# Redesigning a minibinder for a spider metalloendopeptidase

The target is a metalloendopeptidase from Araneoidea.

Target sequence: MMAGVKNPRFRWPGYPGRGVVPYVIDPSVRGISRLILQGMEQYHKHTCIKFVPRTNERDYIRIFYGKGCWSIIGKSGGRQDLSLGYGCAYIGLVVHELGHAIGLFHEHQRSDRDKYINIFPRNVIQGEMHNFERTNPNNELIFTRYDYNSIMHYGNYAFSVRPNVLPTMQAKNGQKLYDPFEKPGFVESDIYAIKKFYQC

Starting binder: MKLRLDADARAVAAEHGLTPEEVEAAAQRALDDPESREPIMGHGMSLTLVRVVVDGRTFRLVLDKDGELMHAQEVEPR

In silico complex, binder last:
Amino acid sequence: MMAGVKNPRFRWPGYPGRGVVPYVIDPSVRGISRLILQGMEQYHKHTCIKFVPRTNERDYIRIFYGKGCWSIIGKSGGRQDLSLGYGCAYIGLVVHELGHAIGLFHEHQRSDRDKYINIFPRNVIQGEMHNFERTNPNNELIFTRYDYNSIMHYGNYAFSVRPNVLPTMQAKNGQKLYDPFEKPGFVESDIYAIKKFYQC
Amino acid sequence: MKLRLDADARAVAAEHGLTPEEVEAAAQRALDDPESREPIMGHGMSLTLVRVVVDGRTFRLVLDKDGELMHAQEVEPR
């Protein structure tokens, strides 16, 4: 099942039934505005999440060119920044980071993930092992079956000391795992989970 | 985590009118307080997000695994 932050204070206005996310596309990422809007459109087409251009809302996301790709998880209050820096200009990464912004966790960090994947700590870059810590079940809502193809799932070599050589995780059913930049966006389980998360 | 303030991190502090020493002291105190942490996720990187108070002003600081200051934002108090 895809997991999101349990406490409803982290959901965007309109919950339950909608999630309205005001946004600003900072000039630093204006060159990929079309890609950002395309990622937002996947949410509009399939879920009750609505990304709207900010006017005067106190709580909003600012999408900018920072160091790497990252997002605060859920609504944190006030302006919150979402970074799409070098290497982040892929539709799958845009959809992935917007998923964090609405409150979604990583699929491979689900509290039940050990039923579905093997982790290989020996192959993880020194100091990065906490990226494989399971989400605390007391802070997690799980909505769907575990889906290896989720836009929130990382690939076989995430955080590997030797990318493309030494896997850090493997699916127990033997299928290949892909990183978000390799994916076109949502799979059906992602859509279902977001609809349940916001009670669309 | 041990904080590290290189030239880039010093520039971030200066943009907000803070000395590097003020940022380091406040961030270290916040790292010791679980209530100061907020959930953040980075793609391909390990990040820590803390809220700190410096001279009555509140900031969000984004730190990498080595304690480098990746980002700072002045925010309203809780």
């Amino acid at each position: 099942m895809m997991a999101g932050v349990k406490n409803p204070r982290f959901r965007w206005p309109g919950y339950p039934g909608r999630g309205v996310v005001p946004y600003v596309i900072d000039p630093s990422v204006r060159g990929i505005s079309r890609l950002i809007l395309q990622g937002m459109e996947q949410y509009h087409k399939h879920t009750c999440i609505k990304f709207v251009p900010r006017t005067n809302e106190r709580d909003y996301i600012r999408i900018f060119y920072g160091k790497g790709c990252w997002s605060i998880i859920g609504k944190s209050g006030g302006r919150q920044d979402l970074s799409l820096g070098y290497g982040c200009a892929y539709i799958g990464l845009v959809v992935h980071e917007l998923g964090h912004a609405i409150g979604l966790f990583h699929e491979h960090q689900r509290s039940d993930r050990d039923k579905y994947i093997n982790i290989f700590p020996r192959n993880v870059i020194q100091g990065e092992m906490h990226n494989f810590e399971r989400t605390n079940p007391n802070n997690e809502l799980i909505f769907t079956r575990y889906d290896y193809n989720s836009i929130m799932h990382y690939g076989n070599y995430a955080f590997s000391v030797r990318p493309n050589v030494l896997p850090t995780m493997q699916a127990k059913n033997g299928q290949k795992l892909y990183d978000p930049f390799e994916k076109p966006g949502f799979v059906e389980s992602d859509i279902y989970a977001i609809k349940k998360f916001y009670q669309c | 985590m041990k904080l590290r303030l290189d030239a880039d991190a010093r520039a971030v502090a200066a943009e907000h009118g803070l000395t590097p020493e003020e940022v380091e002291a406040a961030a270290q105190r916040a790292l010791d307080d679980p209530e100061s942490r907020e959930p953040i996720m980075g793609h391909g990187m390990s990040l820590t997000l803390v809220r700190v108070v410096v001279d009555g002003r509140t900031f969000r600081l984004v730190l990498d695994k080595d304690g480098e200051l990746m980002h700072a934002q002045e925010v309203e108090p809780r």

All structures and outcomes here are computed predictions, not laboratory measurements.

## Asp8→Glu/Lys65→Arg/Gln73→Lys

Problem: How do two charge-preserving swaps and a new strand lysine affect the binder?

Solution: The candidate ranks far worse, so the start remains the parent sequence. Originally, binder Asp8, Lys65 and Gln73 meet target Lys67, Glu128 and Arg79, respectively. The new complex cannot be modelled reliably, leaving the cause open.

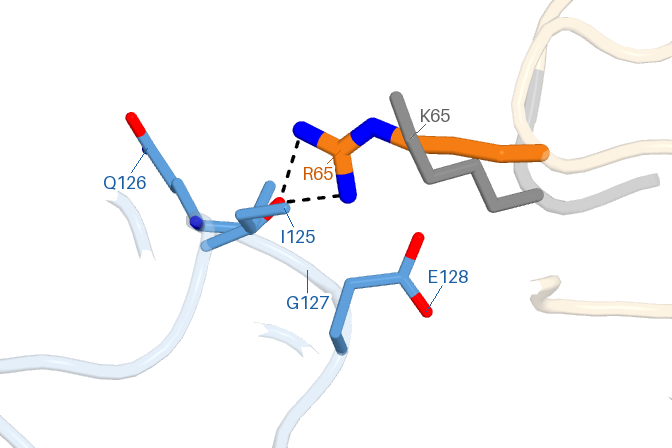
Lys65→Arg near target Glu128, with the old side chain gray, the new one orange and target residues blue. Throughout, dashed lines are the polar contacts of just the one model drawn; only those that persist from model to model count as bonds in the text.

## Ser46→Asn/Val62→Tyr/His71→Asn

Problem: What comes of two asparagines and a larger strand side chain?

Solution: They are predicted to diminish binding and are dropped. Binder Tyr62 reaches target Ile72 as well as Trp70, and Asn71 preserves the histidine's contacts. However, backbone hydrogen bonds disappear between binder position 46 and target Glu128, and between binder Pro39 and target Ile73, perhaps outweighing the added packing.

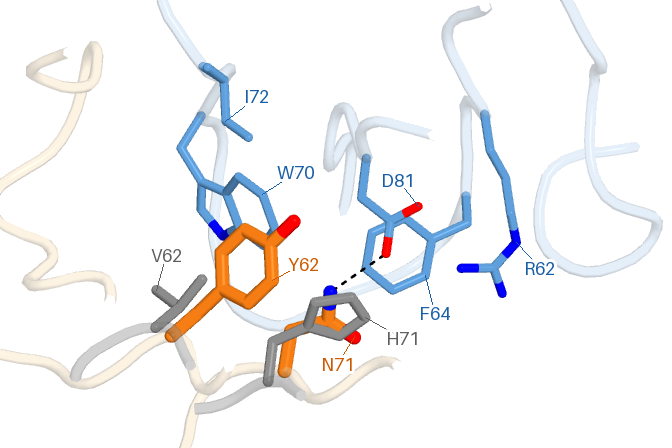
His71→Asn and Val62→Tyr beside target Phe64, Trp70, Ile72 and Asp81.

## Pro39→Val/His43→Ser/Met45→Ile

Problem: What if the binder's first strand takes a serine, with branched residues in the flanking loops?

Solution: This candidate ranks far worse and is discarded. Binder His43 normally rests against target Leu93, Tyr154 and Pro180. Serine may be too small to replace it, but there is no trustworthy placement to inspect.

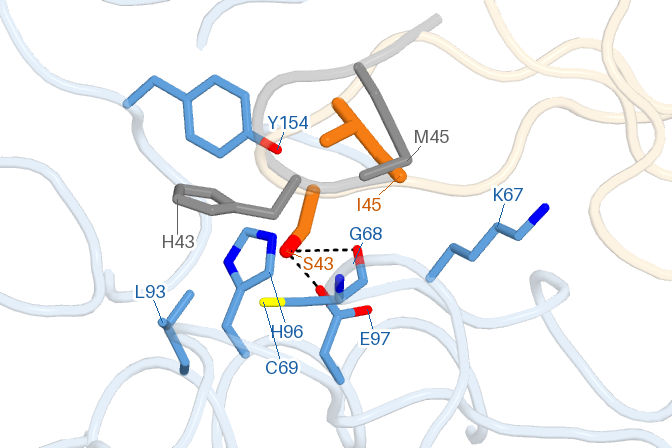
His43→Ser and Met45→Ile near target Gly68, Leu93 and Tyr154.

## His43→Ser/Ser46→Asp/Gln73→Glu

Problem: How does that serine fare alongside two acidic substitutions?

Solution: Predicted binding diminishes sharply, and the parent sequence stays. Besides removing the histidine ring, the changes alter the binder's hydrogen-bonding partners for target His130 and Arg79. Again the complex is too uncertain to interpret; the shared serine is only a suspect.

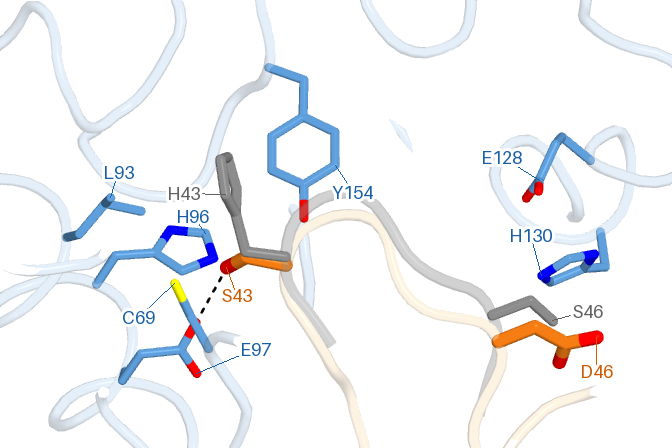
His43→Ser and Ser46→Asp near target Leu93, Glu128, His130 and Tyr154.

## Pro39→Leu/His43→Tyr/Leu63→Ile

Problem: What happens with larger residues in and before the first strand, plus a swap in the third?

Solution: The trio is predicted to boost binding greatly, giving a new parent sequence. Binder Tyr43 keeps the histidine's packing partners and reaches target Phe181 and Asp179, hydrogen-bonding to Asp179 instead of Tyr154. Binder Leu39 adds hydrophobic contact with target Val5 and Phe10. Ile63 has no lasting target contact, so fuller packing by the other two is the likelier explanation.

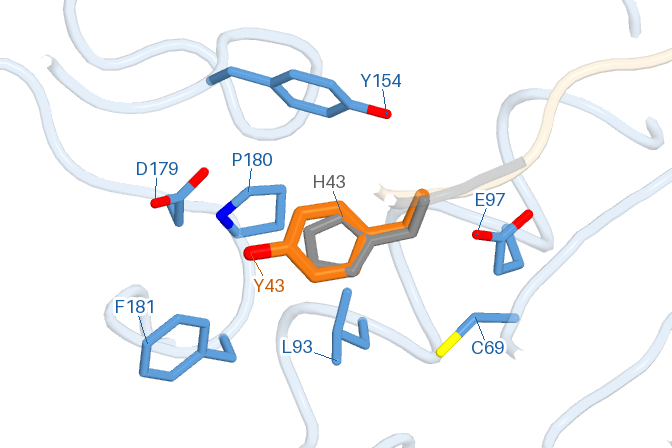
His43→Tyr among target Leu93, Tyr154, Asp179, Pro180 and Phe181.

## Met41→Asn/Tyr43→Ala

Problem: How does the first strand respond to smaller side chains?

Solution: The candidate ranks far worse and is set aside. Backbone hydrogen bonds to target Ser71 and Cys69 survive, but binder Ala43 touches only Cys69, and Asn41 loses target Phe105. Strand pairing apparently cannot compensate for missing side-chain packing.

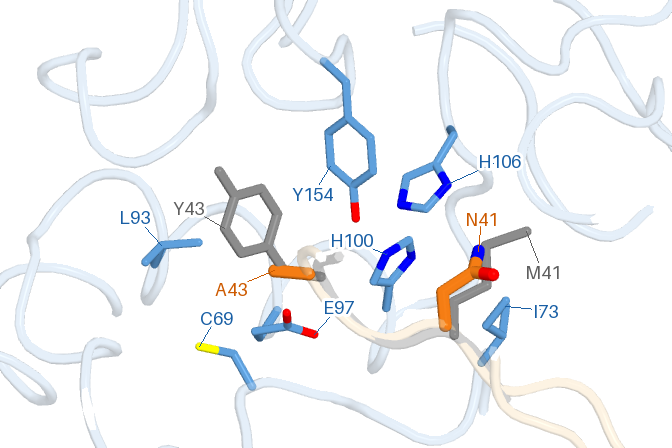
Met41→Asn and Tyr43→Ala near target Cys69, Leu93, His100 and His106.

## Asp6→Pro/Gly42→Ala/Glu68→Asn

Problem: What follows from removing two acids and adding a methyl group to the first strand?

Solution: Binding is predicted to diminish greatly, so none is kept. Binder positions 6 and 68 lose their salt bridges to target Lys67. Binder Ala42 gains contact with target Trp70, while Gly44 loses its hydrogen bond to target Tyr154. Lost charge pairing or a crowded strand could be responsible.

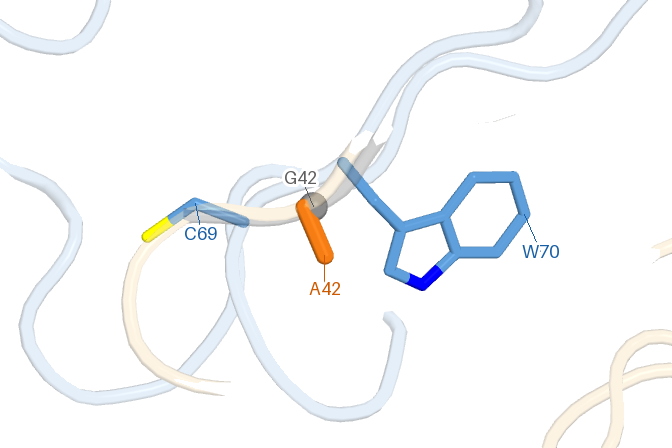
Gly42→Ala beside target Cys69 and Trp70.

## Leu39→Val/Tyr43→Ser/Arg60→Leu

Problem: What does shortening side chains in a loop and two strands do?

Solution: It ranks far worse, leaving the parent sequence unchanged. No dependable complex emerges. Still, leucine cannot reproduce binder Arg60's side-chain hydrogen bonds to target Ser76, Gly77 and Arg79, and serine presumably forfeits much of the tyrosine's packing.

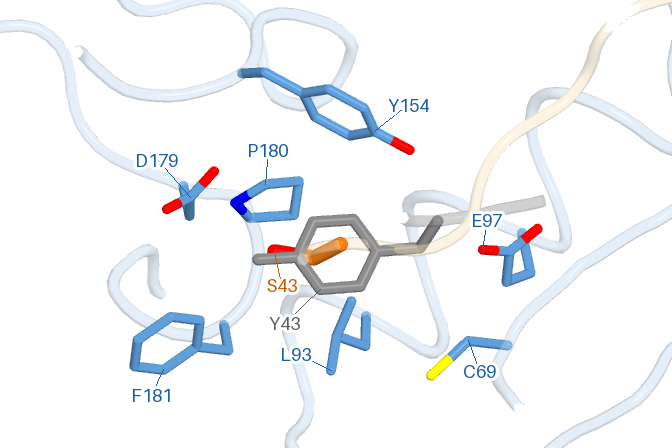
Tyr43→Ser near target Leu93, Tyr154, Asp179 and Phe181.

## Asp6→Ser/Leu39→Pro/Ile40→Thr

Problem: How does restoring the loop proline combine with two small polar residues?

Solution: The combination ranks far worse and is dropped. Binder Pro39 loses target Val5, Phe10 and the backbone hydrogen bond to Ile73. Binder Thr40 trades packing against target Trp70 for a hydrogen bond to Ser71. Binder Asp64 replaces Asp6 as a partner for target Lys67, so lost hydrophobic contact may matter more than charge.

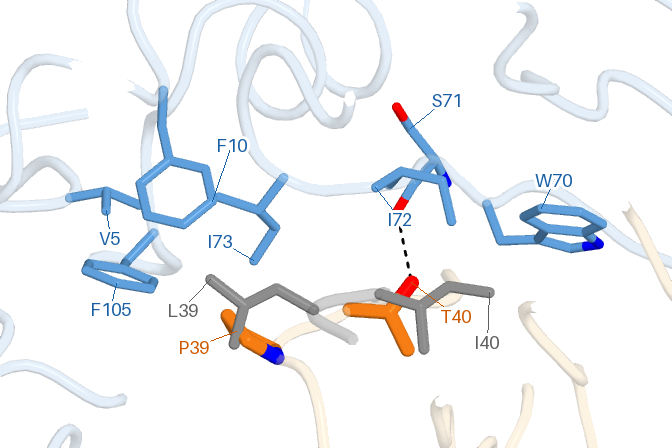
Leu39→Pro and Ile40→Thr near target Val5, Phe10, Trp70 and Ile73.

## Arg51→Val/Pro77→Ala

Problem: What is the effect of trimming a second-strand residue and the binder's tail?

Solution: Predicted binding diminishes, and the parent sequence stands. Binder Arg51 only grazes target Ser76 and Gly77, as Pro77 does target Arg58; neither replacement holds a contact. Binder Met70 also slips off target Trp70, but the contacts offer no clear explanation.

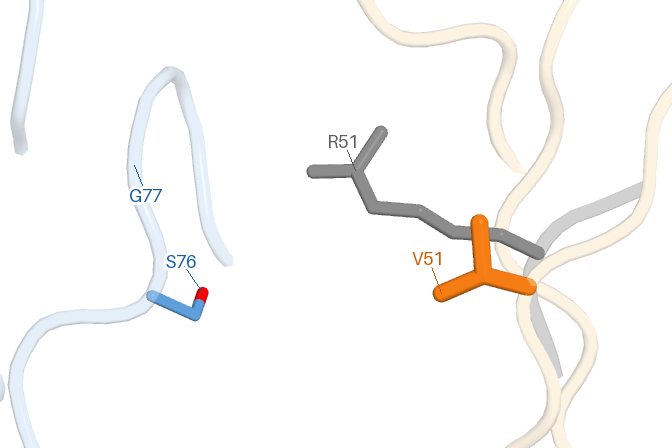
Arg51→Val near target Ser76 and Gly77.

## Met41→Glu/Met70→Phe

Problem: What if two strand methionines become an acid and an aromatic?

Solution: This candidate ranks better and becomes the parent sequence. Binder Glu41 loses target Phe105 but stays against His100 and His106. These histidines probably belong to the metal site, which could suit a carboxylate. Binder Phe70 offers target Lys67 and Trp70 a rigid ring in place of a flexible chain. Either substitution could account for the gain.

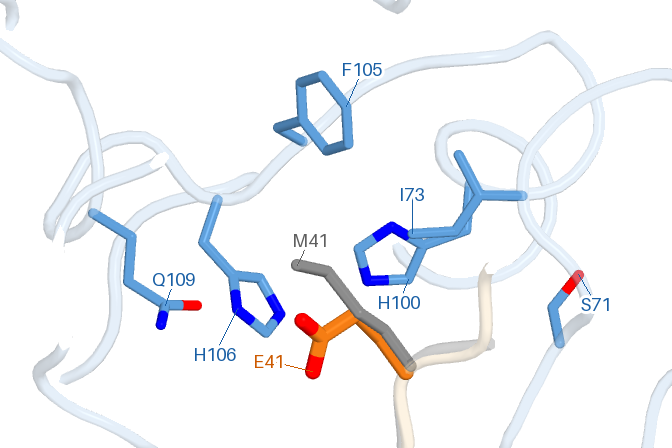
Met41→Glu beside target Ile73, His100, Phe105 and His106.

## Arg60→Tyr/Glu68→Lys

Problem: How do a third-strand aromatic and a fourth-strand charge reversal fare?

Solution: They are predicted to diminish binding sharply and are discarded. Binder Tyr60 retains target Ile72 and Ser76 but loses hydrogen bonds to the Gly77 and Arg79 backbone. Binder Lys68 gives up the salt bridge to target Lys67 and may repel it.

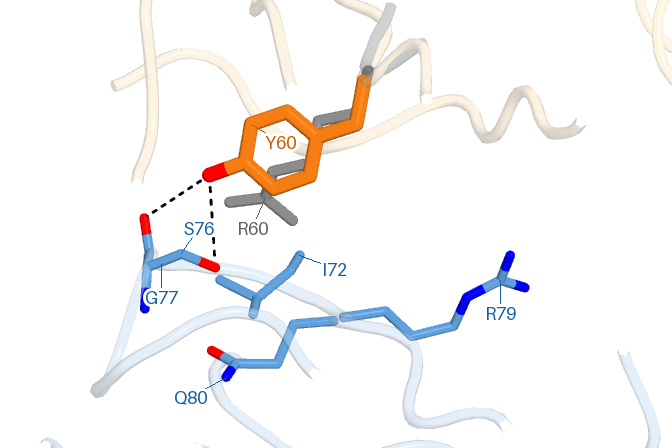
Arg60→Tyr near target Ile72, Ser76, Gly77 and Arg79.

## Ile40→Ala/Met45→Phe/Leu47→Ile

Problem: What comes of shifting hydrophobic bulk from the first strand to the following loop?

Solution: The shift is predicted to boost binding, and all three substitutions join the parent sequence. Binder Ala40 relinquishes target Trp70, while Phe45 gains that contact and Ile47 preserves it. Aromatic packing from the loop may more than repay the loss.

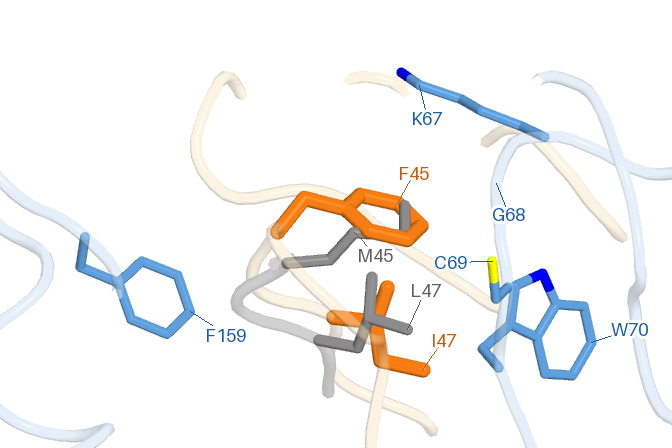
Met45→Phe and Leu47→Ile beside target Lys67, Gly68 and Trp70.

## Tyr43→Lys/Ser46→Lys/Gln73→Tyr

Problem: How does the binder respond to two lysines and a fourth-strand tyrosine?

Solution: It ranks far worse, so nothing carries forward. Binder Lys43 loses target Tyr154, Asp179, Pro180 and Phe181. Binder Lys46 lacks the serine's hydrogen bonds to target Glu128, His130 and Asn131. Tyr73's added contact with target Asp81 seems insufficient to compensate.

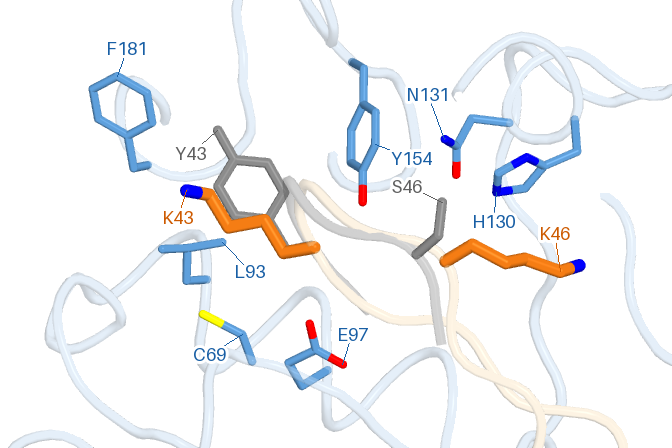
Tyr43→Lys and Ser46→Lys near target Leu93, His130, Asn131 and Tyr154.

## Phe45→Ile/Arg51→Lys

Problem: What happens with an aliphatic loop residue and a different base on the second strand?

Solution: The candidate ranks worse and is not kept. Binder Ile45 retains target Lys67 but loses Gly68 and Trp70, consistent with a preference for the ring. Binder Lys51 lacks even the arginine's glancing contacts and may also contribute.

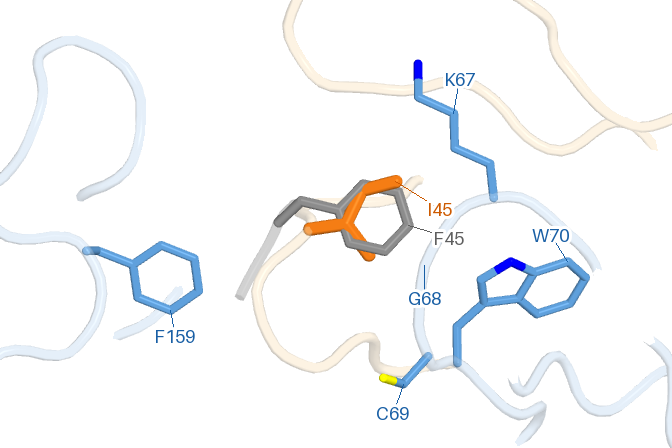
Phe45→Ile beside target Lys67, Gly68 and Trp70.

## Pro39→Leu/Ile40→Ala/Met41→Glu/His43→Tyr/Met45→Phe/Leu47→Ile/Leu63→Ile/Met70→Phe

These substitutions give the best design overall, which ranks far better than the start and has a confidently predicted interface.

Final binder: MKLRLDADARAVAAEHGLTPEEVEAAAQRALDDPESRELAEGYGFSITLVRVVVDGRTFRLVIDKDGELFHAQEVEPR

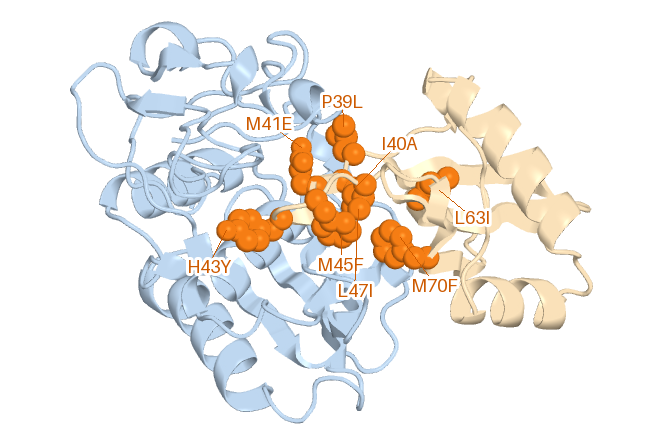
The final complex, with the target pale blue, the binder pale orange and side chains that differ from the start as orange spheres.

## What this target wants

The predictions favor a binder strand paired with the backbone of target Cys69 and Ser71. Along this stretch, they favor hydrophobic Leu39, acidic Glu41 beside the target histidines, tiny Gly42, and Tyr43 reaching from target Leu93 to Asp179. Because substitutions always come in groups, these individual preferences are inferences.

Around target Trp70, the favored binder supplies aromatic Phe45 and Phe70 with aliphatic Ile47 and Val62. Polar contacts complete the interface: binder Asp64 and Glu68 pair with target Lys67, Ser46 hydrogen-bonds around target His130, and Arg60 does so with target Ser76 and Arg79.

The predictions disfavor combinations that put a small residue or lysine at binder position 43, remove the acid at 68, or replace Ser46, Arg51 or Arg60.